# Antibody Fv design against replication protein A 14 kDa subunit

This site on the psyllid (Psyllidae) replication protein A 14 kDa subunit poses a mixed chemical problem. Hydrophobic side chains lie among acidic loops and scattered basic groups, so a binder has to cover greasy surface without stranding nearby charges. All structures here are computed, and every verdict on binding comes from a prediction of the interface, not a measurement.

Target sequence, possibly a single domain: MPAEIKEGISMRYSVNGSMLIKYMDQPITMIGMFIRASPDGRSFSIQAPDDQVVNCTLADVLTEPLSGYMMVVGKSRGKHGIECDDYIQLPSDKFDLGTYNQAVTIIDSIPNPWR

Starting Fv: VH: QVQLVQSGAEVKKPGSSVKVSCKASGYTQDSQIEHWVRQAPGQGLEWIGYIIMEDGFTEYNQKFKDKATITADESTNTAYMELSSLRSEDTAVYYCARIGTVNHYWGQGTLVTVSS VL: DIQMTQSPSTLSASVGDRVTITCSASSSRSLRHWYQQKPGKAPKLLIYTTSILYSGVPARFSGSGSGTEFTLTISSLQPDDFATYYCHQQPKLLRTFGQGTKVEVK

Folding the sequences together gives this model.
Amino acid sequence: MPAEIKEGISMRYSVNGSMLIKYMDQPITMIGMFIRASPDGRSFSIQAPDDQVVNCTLADVLTEPLSGYMMVVGKSRGKHGIECDDYIQLPSDKFDLGTYNQAVTIIDSIPNPWR
Amino acid sequence: QVQLVQSGAEVKKPGSSVKVSCKASGYTQDSQIEHWVRQAPGQGLEWIGYIIMEDGFTEYNQKFKDKATITADESTNTAYMELSSLRSEDTAVYYCARIGTVNHYWGQGTLVTVSS
Amino acid sequence: DIQMTQSPSTLSASVGDRVTITCSASSSRSLRHWYQQKPGKAPKLLIYTTSILYSGVPARFSGSGSGTEFTLTISSLQPDDFATYYCHQQPKLLRTFGQGTKVEVK
């Protein structure tokens, strides 16, 4: 068994905004463009790769200003967005959200693509 | 798939105001960002601001923050831009647009003419 | 506010010419899109994210650049390409356009 893979224990899905409902309550990753943070610093919004506005809620208050492309790791809450566990600000003037959106859409269309 | 249809042309006097509407139709029901852009005759494009349709949050180009007010009525999928204290320099075609990675939809434009 | 400058403002060219339009920005973290606009029409997206052709855009169009300098190139100008071109940014939600480059018949 490869050391990098937890066989049969968990899956984390790379998604766009429209896929959040399908992956309700599951662990996901999304790359999007930062829009704004809430005044209390306990949430922020991103524009998903399919242009939907997605809210990301945090357990802890933001400790830094946010900008640009972000990778958000968390649990899908469907139309309520993402319960965010962690995020990474990307050095991102070259990031291709169009290709990312195509990739996640294609992968989602394949039954068990990692088998 | 999404169509943005704007209200018709307006002729206004200096000092008055105008409200341009932009109605979205099509199959999308998701939370979207709607932008406003103007183009004066023979000039380039100037971005005015945006609104998040679902919650009404706005951000403006500093040049327009005291000129333009963008609002939305999510129940009718319609955004509005009101221009106040009109001057002849405000004569332009005003566009609404949904622009991003996947969406590249523009309204047909609304000519606003400001003359005495 | 981010400043965007296009060069040249007007370019006279003939069918078959290689055309290069440059866009300079005041910030290196800006993304560049390129739009084509013909009189009386709304802008049409050509290139997004610096170098990626939008669906249906002919292969003679290309984009490149990094940092604060970006280019749009038309490898062999066609009659349909006489238009005004705008660079457009950006990842923060305040959108900024360059002043435009009119490509006209020599």

Numbering is sequential along each chain, without antibody-specific conventions. Each mutant is built on and compared with the baseline, the best design so far, which is initially the starting Fv.

Mutant 1. The edit is heavy-chain p.Ser31Asn in CDR-H1, where serine makes a backbone-to-backbone hydrogen bond with target Val53. The mutant comes out ahead in the prediction and becomes the baseline. Asparagine keeps that bond, reaches the Val53 backbone with its side chain too, and rests against target His80. Heavy-chain Asp30 also gains a salt bridge to target Lys79. The amide probably helps anchor the loop to the target strand.

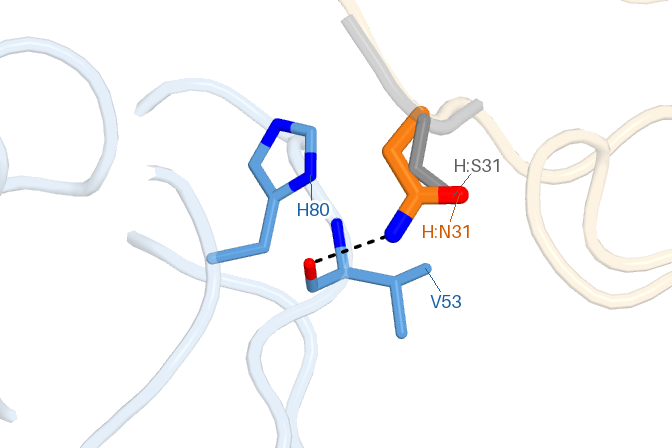
Heavy-chain p.Ser31Asn is shown near target Val53 and His80, with the old side chain gray, the new one orange and target residues blue. Dashes in these pictures mark polar contacts in a single prediction; some don't hold up in repeat predictions, and the text doesn't count them.

Mutant 2. Heavy-chain p.Glu34Thr (CDR-H1) is paired with heavy-chain p.Thr101Arg (CDR-H3). The glutamate has no lasting target contact, while the threonine lies against target Met33 and Leu97 and hydrogen-bonds to target Asp51 through backbone and side chain. Computed binding goes down sharply. The new threonine finds no steady partner, and arginine retains only the backbone bond. This mutant alone cannot separate the edits.

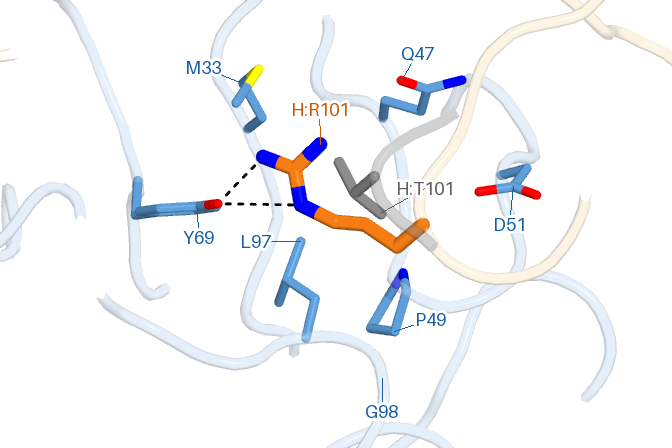
Heavy-chain p.Thr101Arg is shown among target Met33, Asp51 and Leu97.

Mutant 3. Heavy-chain p.Thr101Arg now stands alone, replacing the threonine that touches target Met33, Asp51 and Leu97. It comes out far behind in the prediction, so this edit suffices for a large loss. Arginine keeps the backbone bond and Leu97 contact and forms a salt bridge with target Asp96, which loses its hydrogen bond to light-chain Tyr48. The long, charged side chain probably fits this partly hydrophobic spot poorly.

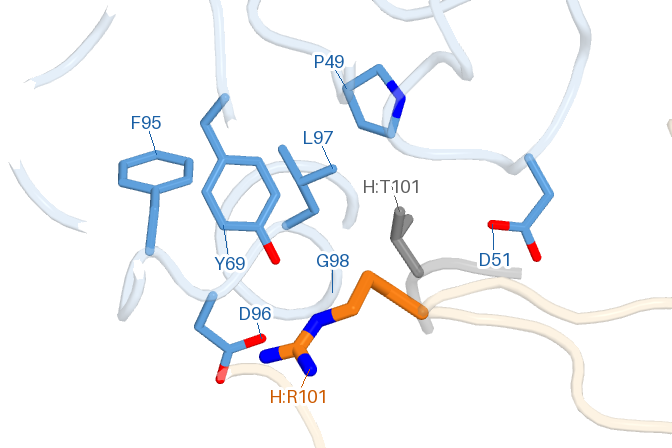
Heavy-chain p.Thr101Arg is shown with target Asp51, Asp96 and Leu97.

Mutant 4. Heavy-chain p.Thr101Arg is combined with light-chain p.Gln90Asp in CDR-L3. The threonine has the same partners as before, and the glutamine grazes target Met33. Computed binding goes down, though less steeply than with arginine alone. Here arginine retains the Met33 and Leu97 packing and the backbone bond. The aspartate may soften the loss indirectly, but it has no steady target contact to show how.

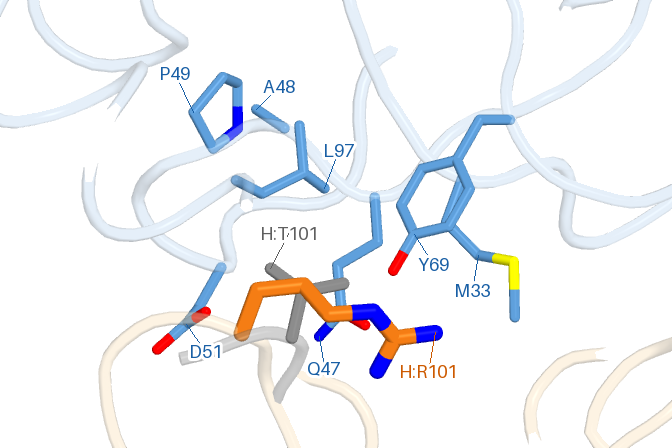
Heavy-chain p.Thr101Arg is shown beside target Met33, Asp51 and Leu97.

Mutant 5. Light-chain p.Tyr48Arg changes a framework tyrosine that hydrogen-bonds to target Asp96. The prediction comes out level, and the baseline stays. Arginine forms a salt bridge with the same aspartate, apparently trading one adequate polar interaction for another.

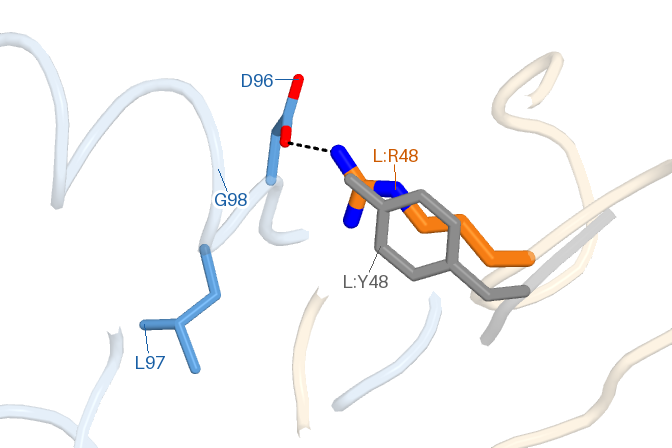
Light-chain p.Tyr48Arg is shown next to target Asp96, Leu97 and Gly98.

Mutant 6. In CDR-L2, light-chain p.Ile52Leu replaces a side chain resting on target Asp96. Computed binding holds steady. Leucine makes the same contact, and light-chain Thr50 now touches target Lys94. The position of the branch seems to matter little here.

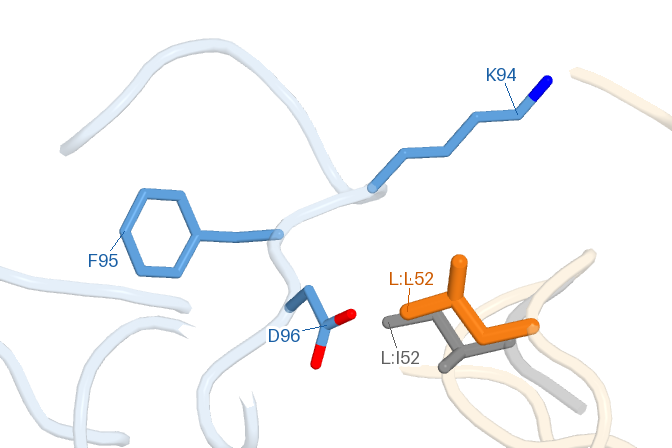
Light-chain p.Ile52Leu is shown against target Lys94, Phe95 and Asp96.

Mutant 7. Light-chain p.Arg29Tyr alters a CDR-L1 residue that only brushes target Ser67 and Gln89. The mutant draws even in the prediction. The ring settles on target Ser92, while light-chain Thr49 loses a hydrogen bond to target Tyr69, and these changes may cancel.

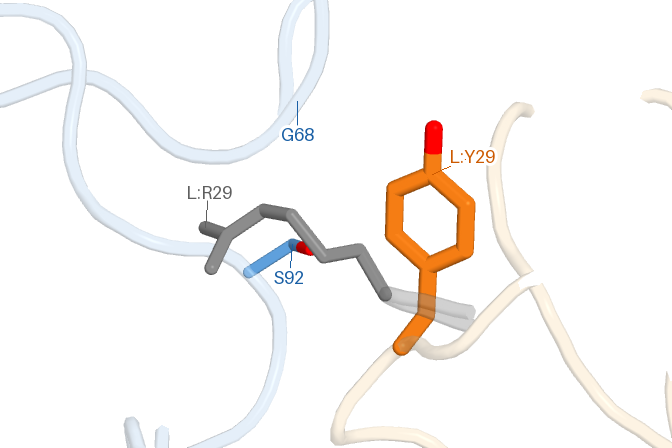
Light-chain p.Arg29Tyr is shown near target Gly68 and Ser92, with the old binder laid onto the new pose.

Mutant 8. Heavy-chain p.Gly100Arg adds a side chain in CDR-H3, where glycine lightly touches target Gln47 and Asp51. Computed binding goes down a long way. The model cannot place the binder reliably, so no new contacts can be trusted. The loop may lack room for arginine or need a backbone shape that glycine allows.

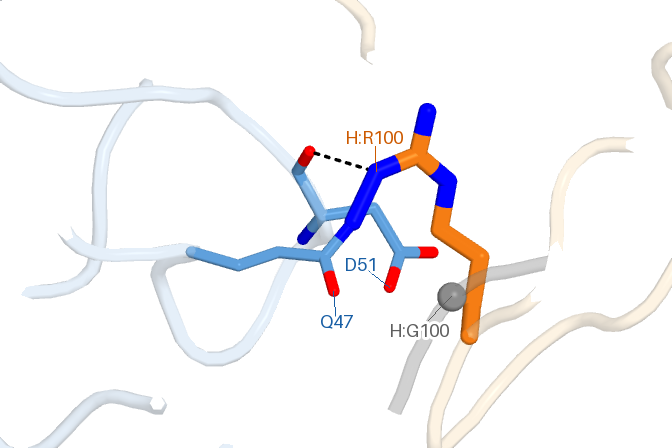
Heavy-chain p.Gly100Arg is shown with target Gln47 and Asp51.

Mutant 9. The CDR-L3 lysine replaced in light-chain p.Lys92Ile skims target Phe34, Ile35, Pro65 and Leu66. Predicted binding is about the same. Isoleucine nestles against target Met33 and Ile35, and light-chain Gln90 also packs against Met33. The chemistry looks suitable, and the contacts do not explain why nothing is gained.

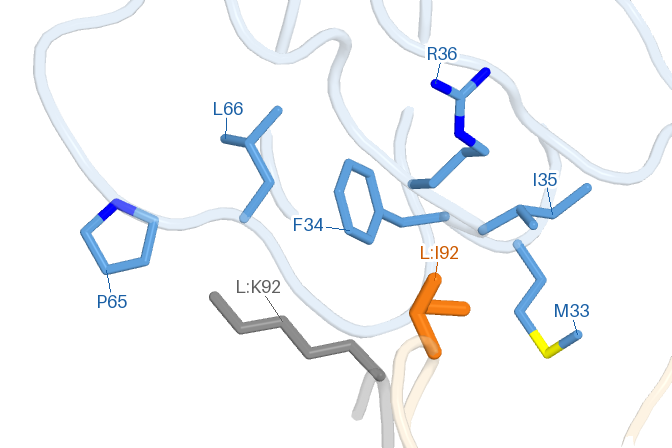
Light-chain p.Lys92Ile is shown among target Met33, Phe34, Ile35 and Leu66.

Mutant 10. Heavy-chain p.Asn31Leu replaces the amide that bonds to the target Val53 backbone and lies against target His80. This mutant comes out behind in the prediction. The binder shifts, leaving leucine only grazing target Asp51. The bonds to Val53 disappear, as does the salt bridge from heavy-chain Asp30 to target Lys79. Leucine resembles asparagine in size, so the missing polar group is the likely cause.

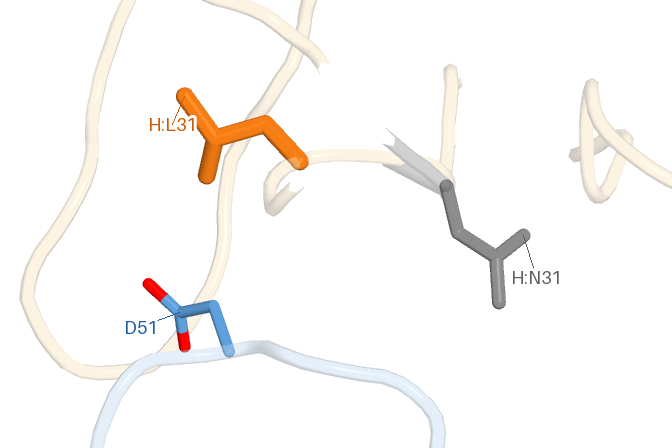
Heavy-chain p.Asn31Leu is shown near target Asp51, with the old binder laid onto the new pose.

Mutant 11. Light-chain p.Arg29Leu revisits the arginine at the fringe of target Ser67 and Gln89. Computed binding scarcely moves. Leucine makes no lasting contact, although light-chain Arg32 gains a salt bridge to target Asp93. With tyrosine also tolerated, this position seems undemanding.

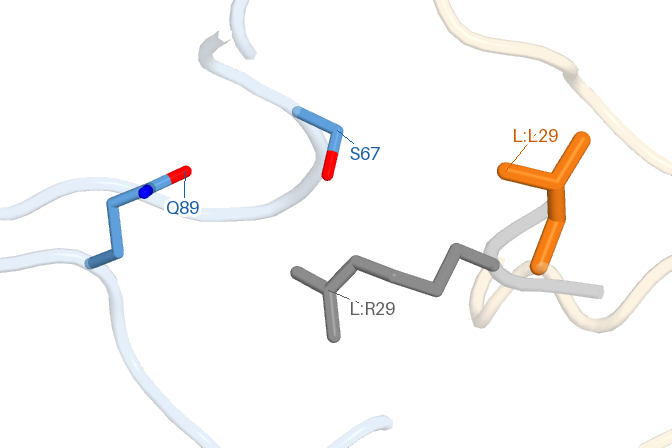
Light-chain p.Arg29Leu is shown with target Ser67 and Gln89.

Mutant 12. Heavy-chain p.Tyr50Val and p.Ile52Trp change CDR-H2 residues that cover target Ile35 and Val53, respectively. The pair comes out far behind in the prediction. Valine has no steady contact, and tryptophan spreads over target Ile35, Arg36 and Val53, while heavy-chain Ile33 loses its hold on both hydrophobic residues. Redistributing the bulk probably spoils a close fit, though neither edit is isolated.

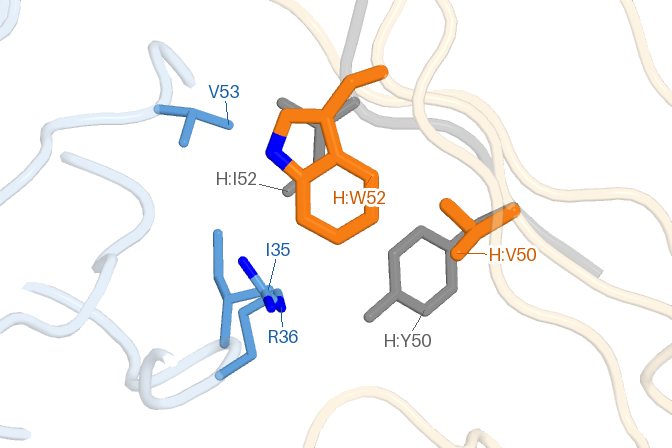
Heavy-chain p.Tyr50Val and p.Ile52Trp are shown by target Ile35, Arg36 and Val53.

Mutant 13. Light-chain p.Ser51Gly trims a CDR-L2 serine with no consistent target partner. The prediction is essentially unchanged. Glycine has no partner either, which suggests the side chain contributes little.

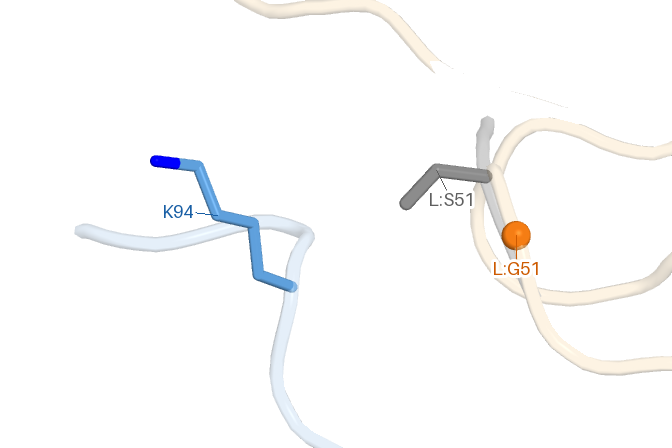
Light-chain p.Ser51Gly is shown near target Lys94.

Mutant 14. Heavy-chain p.Thr101Ile removes the hydroxyl from the residue contacting target Met33, Asp51 and Leu97. Computed binding stays level. Isoleucine keeps the backbone bond to Asp51 and the Leu97 packing, so the side-chain hydrogen bond and Met33 contact appear dispensable.

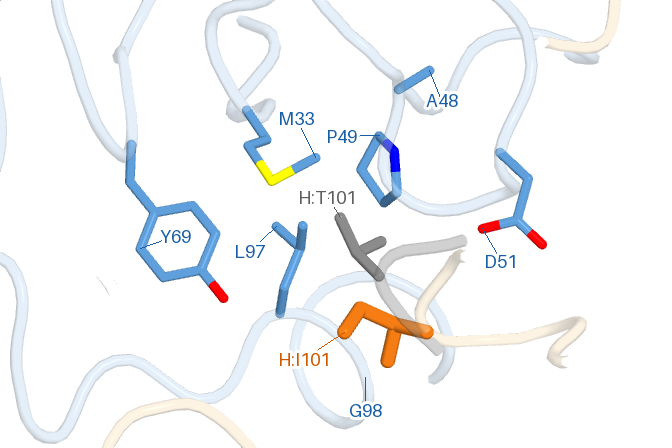
Heavy-chain p.Thr101Ile is shown among target Met33, Asp51 and Leu97.

Mutant 15. Heavy-chain p.Thr101Asn puts an amide in place of that same threonine, beside target Met33, Asp51 and Leu97. It ties with the baseline in the prediction. Asparagine preserves the Asp51 bonds and Leu97 contact and reaches the target Ala48 backbone, while other contacts come and go. Across the variants, a compact, uncharged side chain seems to matter more than polarity.

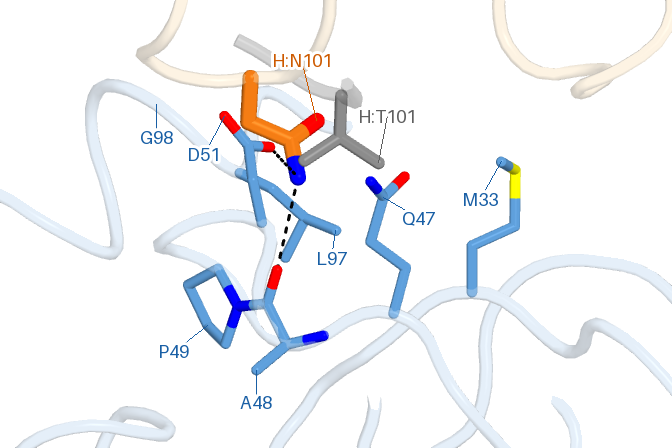
Heavy-chain p.Thr101Asn is shown with target Ala48, Asp51 and Leu97.

Mutant 16. Heavy-chain p.Phe57Ile (CDR-H2) comes with heavy-chain p.Val102Ile (CDR-H3). The phenylalanine leans on target Arg36, and the valine on target Leu97 and Gly98. Computed binding goes up, and this mutant becomes the baseline. The isoleucines pack against Arg36 and Gly98, respectively. Heavy-chain Glu59 gains a salt bridge to Arg36, and light-chain Arg29 hydrogen-bonds to target Ser67 and Gln89. Removing the ring may let the glutamate approach, but neither edit can be credited alone.

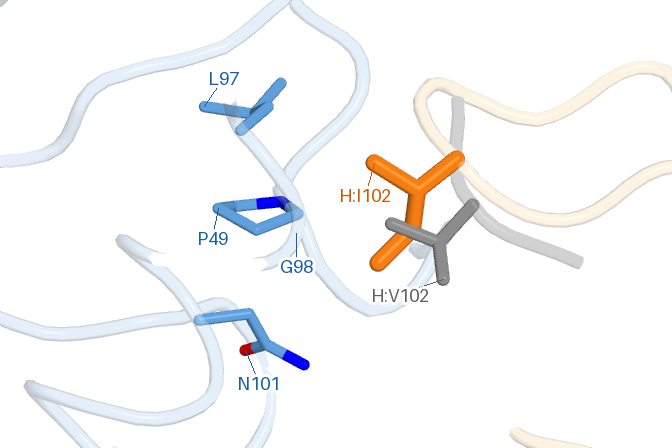
Heavy-chain p.Val102Ile is shown beside target Pro49, Leu97, Gly98 and Asn101.

Mutant 16 is the best design overall. It carries heavy-chain p.Ser31Asn, p.Phe57Ile and p.Val102Ile, comes out ahead of the starting Fv in the prediction, and has a confidently modelled interface.

Final Fv: VH: QVQLVQSGAEVKKPGSSVKVSCKASGYTQDNQIEHWVRQAPGQGLEWIGYIIMEDGITEYNQKFKDKATITADESTNTAYMELSSLRSEDTAVYYCARIGTINHYWGQGTLVTVSS VL: DIQMTQSPSTLSASVGDRVTITCSASSSRSLRHWYQQKPGKAPKLLIYTTSILYSGVPARFSGSGSGTEFTLTISSLQPDDFATYYCHQQPKLLRTFGQGTKVEVK

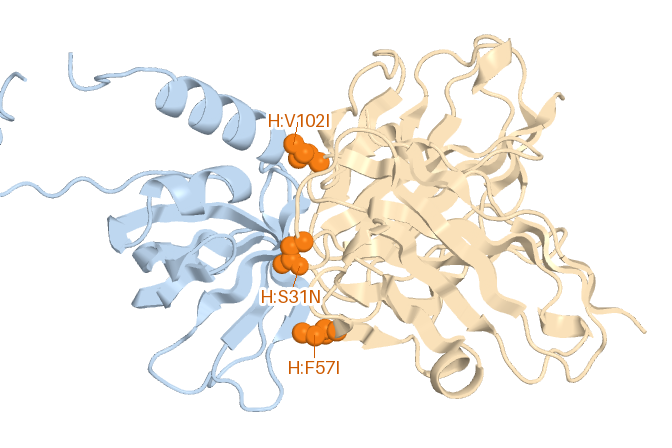
The final complex is shown with the target pale blue, the binder pale orange and the side chains that differ from the start as orange spheres.

For this target, the predictions favor an interface carried mainly by the heavy chain. Heavy-chain position 31 does best with asparagine, bonded to the target Val53 backbone. Heavy-chain Ile33, Tyr50 and Ile52 cover target Ile35 and Val53, flanked by salt bridges from heavy-chain Asp30 and Glu59 to target Lys79 and Arg36. Heavy-chain position 101 suits a compact, uncharged residue that bonds to target Asp51 through its backbone and touches target Leu97. Isoleucines at heavy-chain positions 57 and 102 are favored as a pair.

The light chain adds contacts around target Tyr69 and Asp96, but its single edits leave computed binding about the same. The predictions disfavor arginine at heavy-chain position 100 or 101, leucine at heavy-chain position 31, and valine with tryptophan at heavy-chain positions 50 and 52.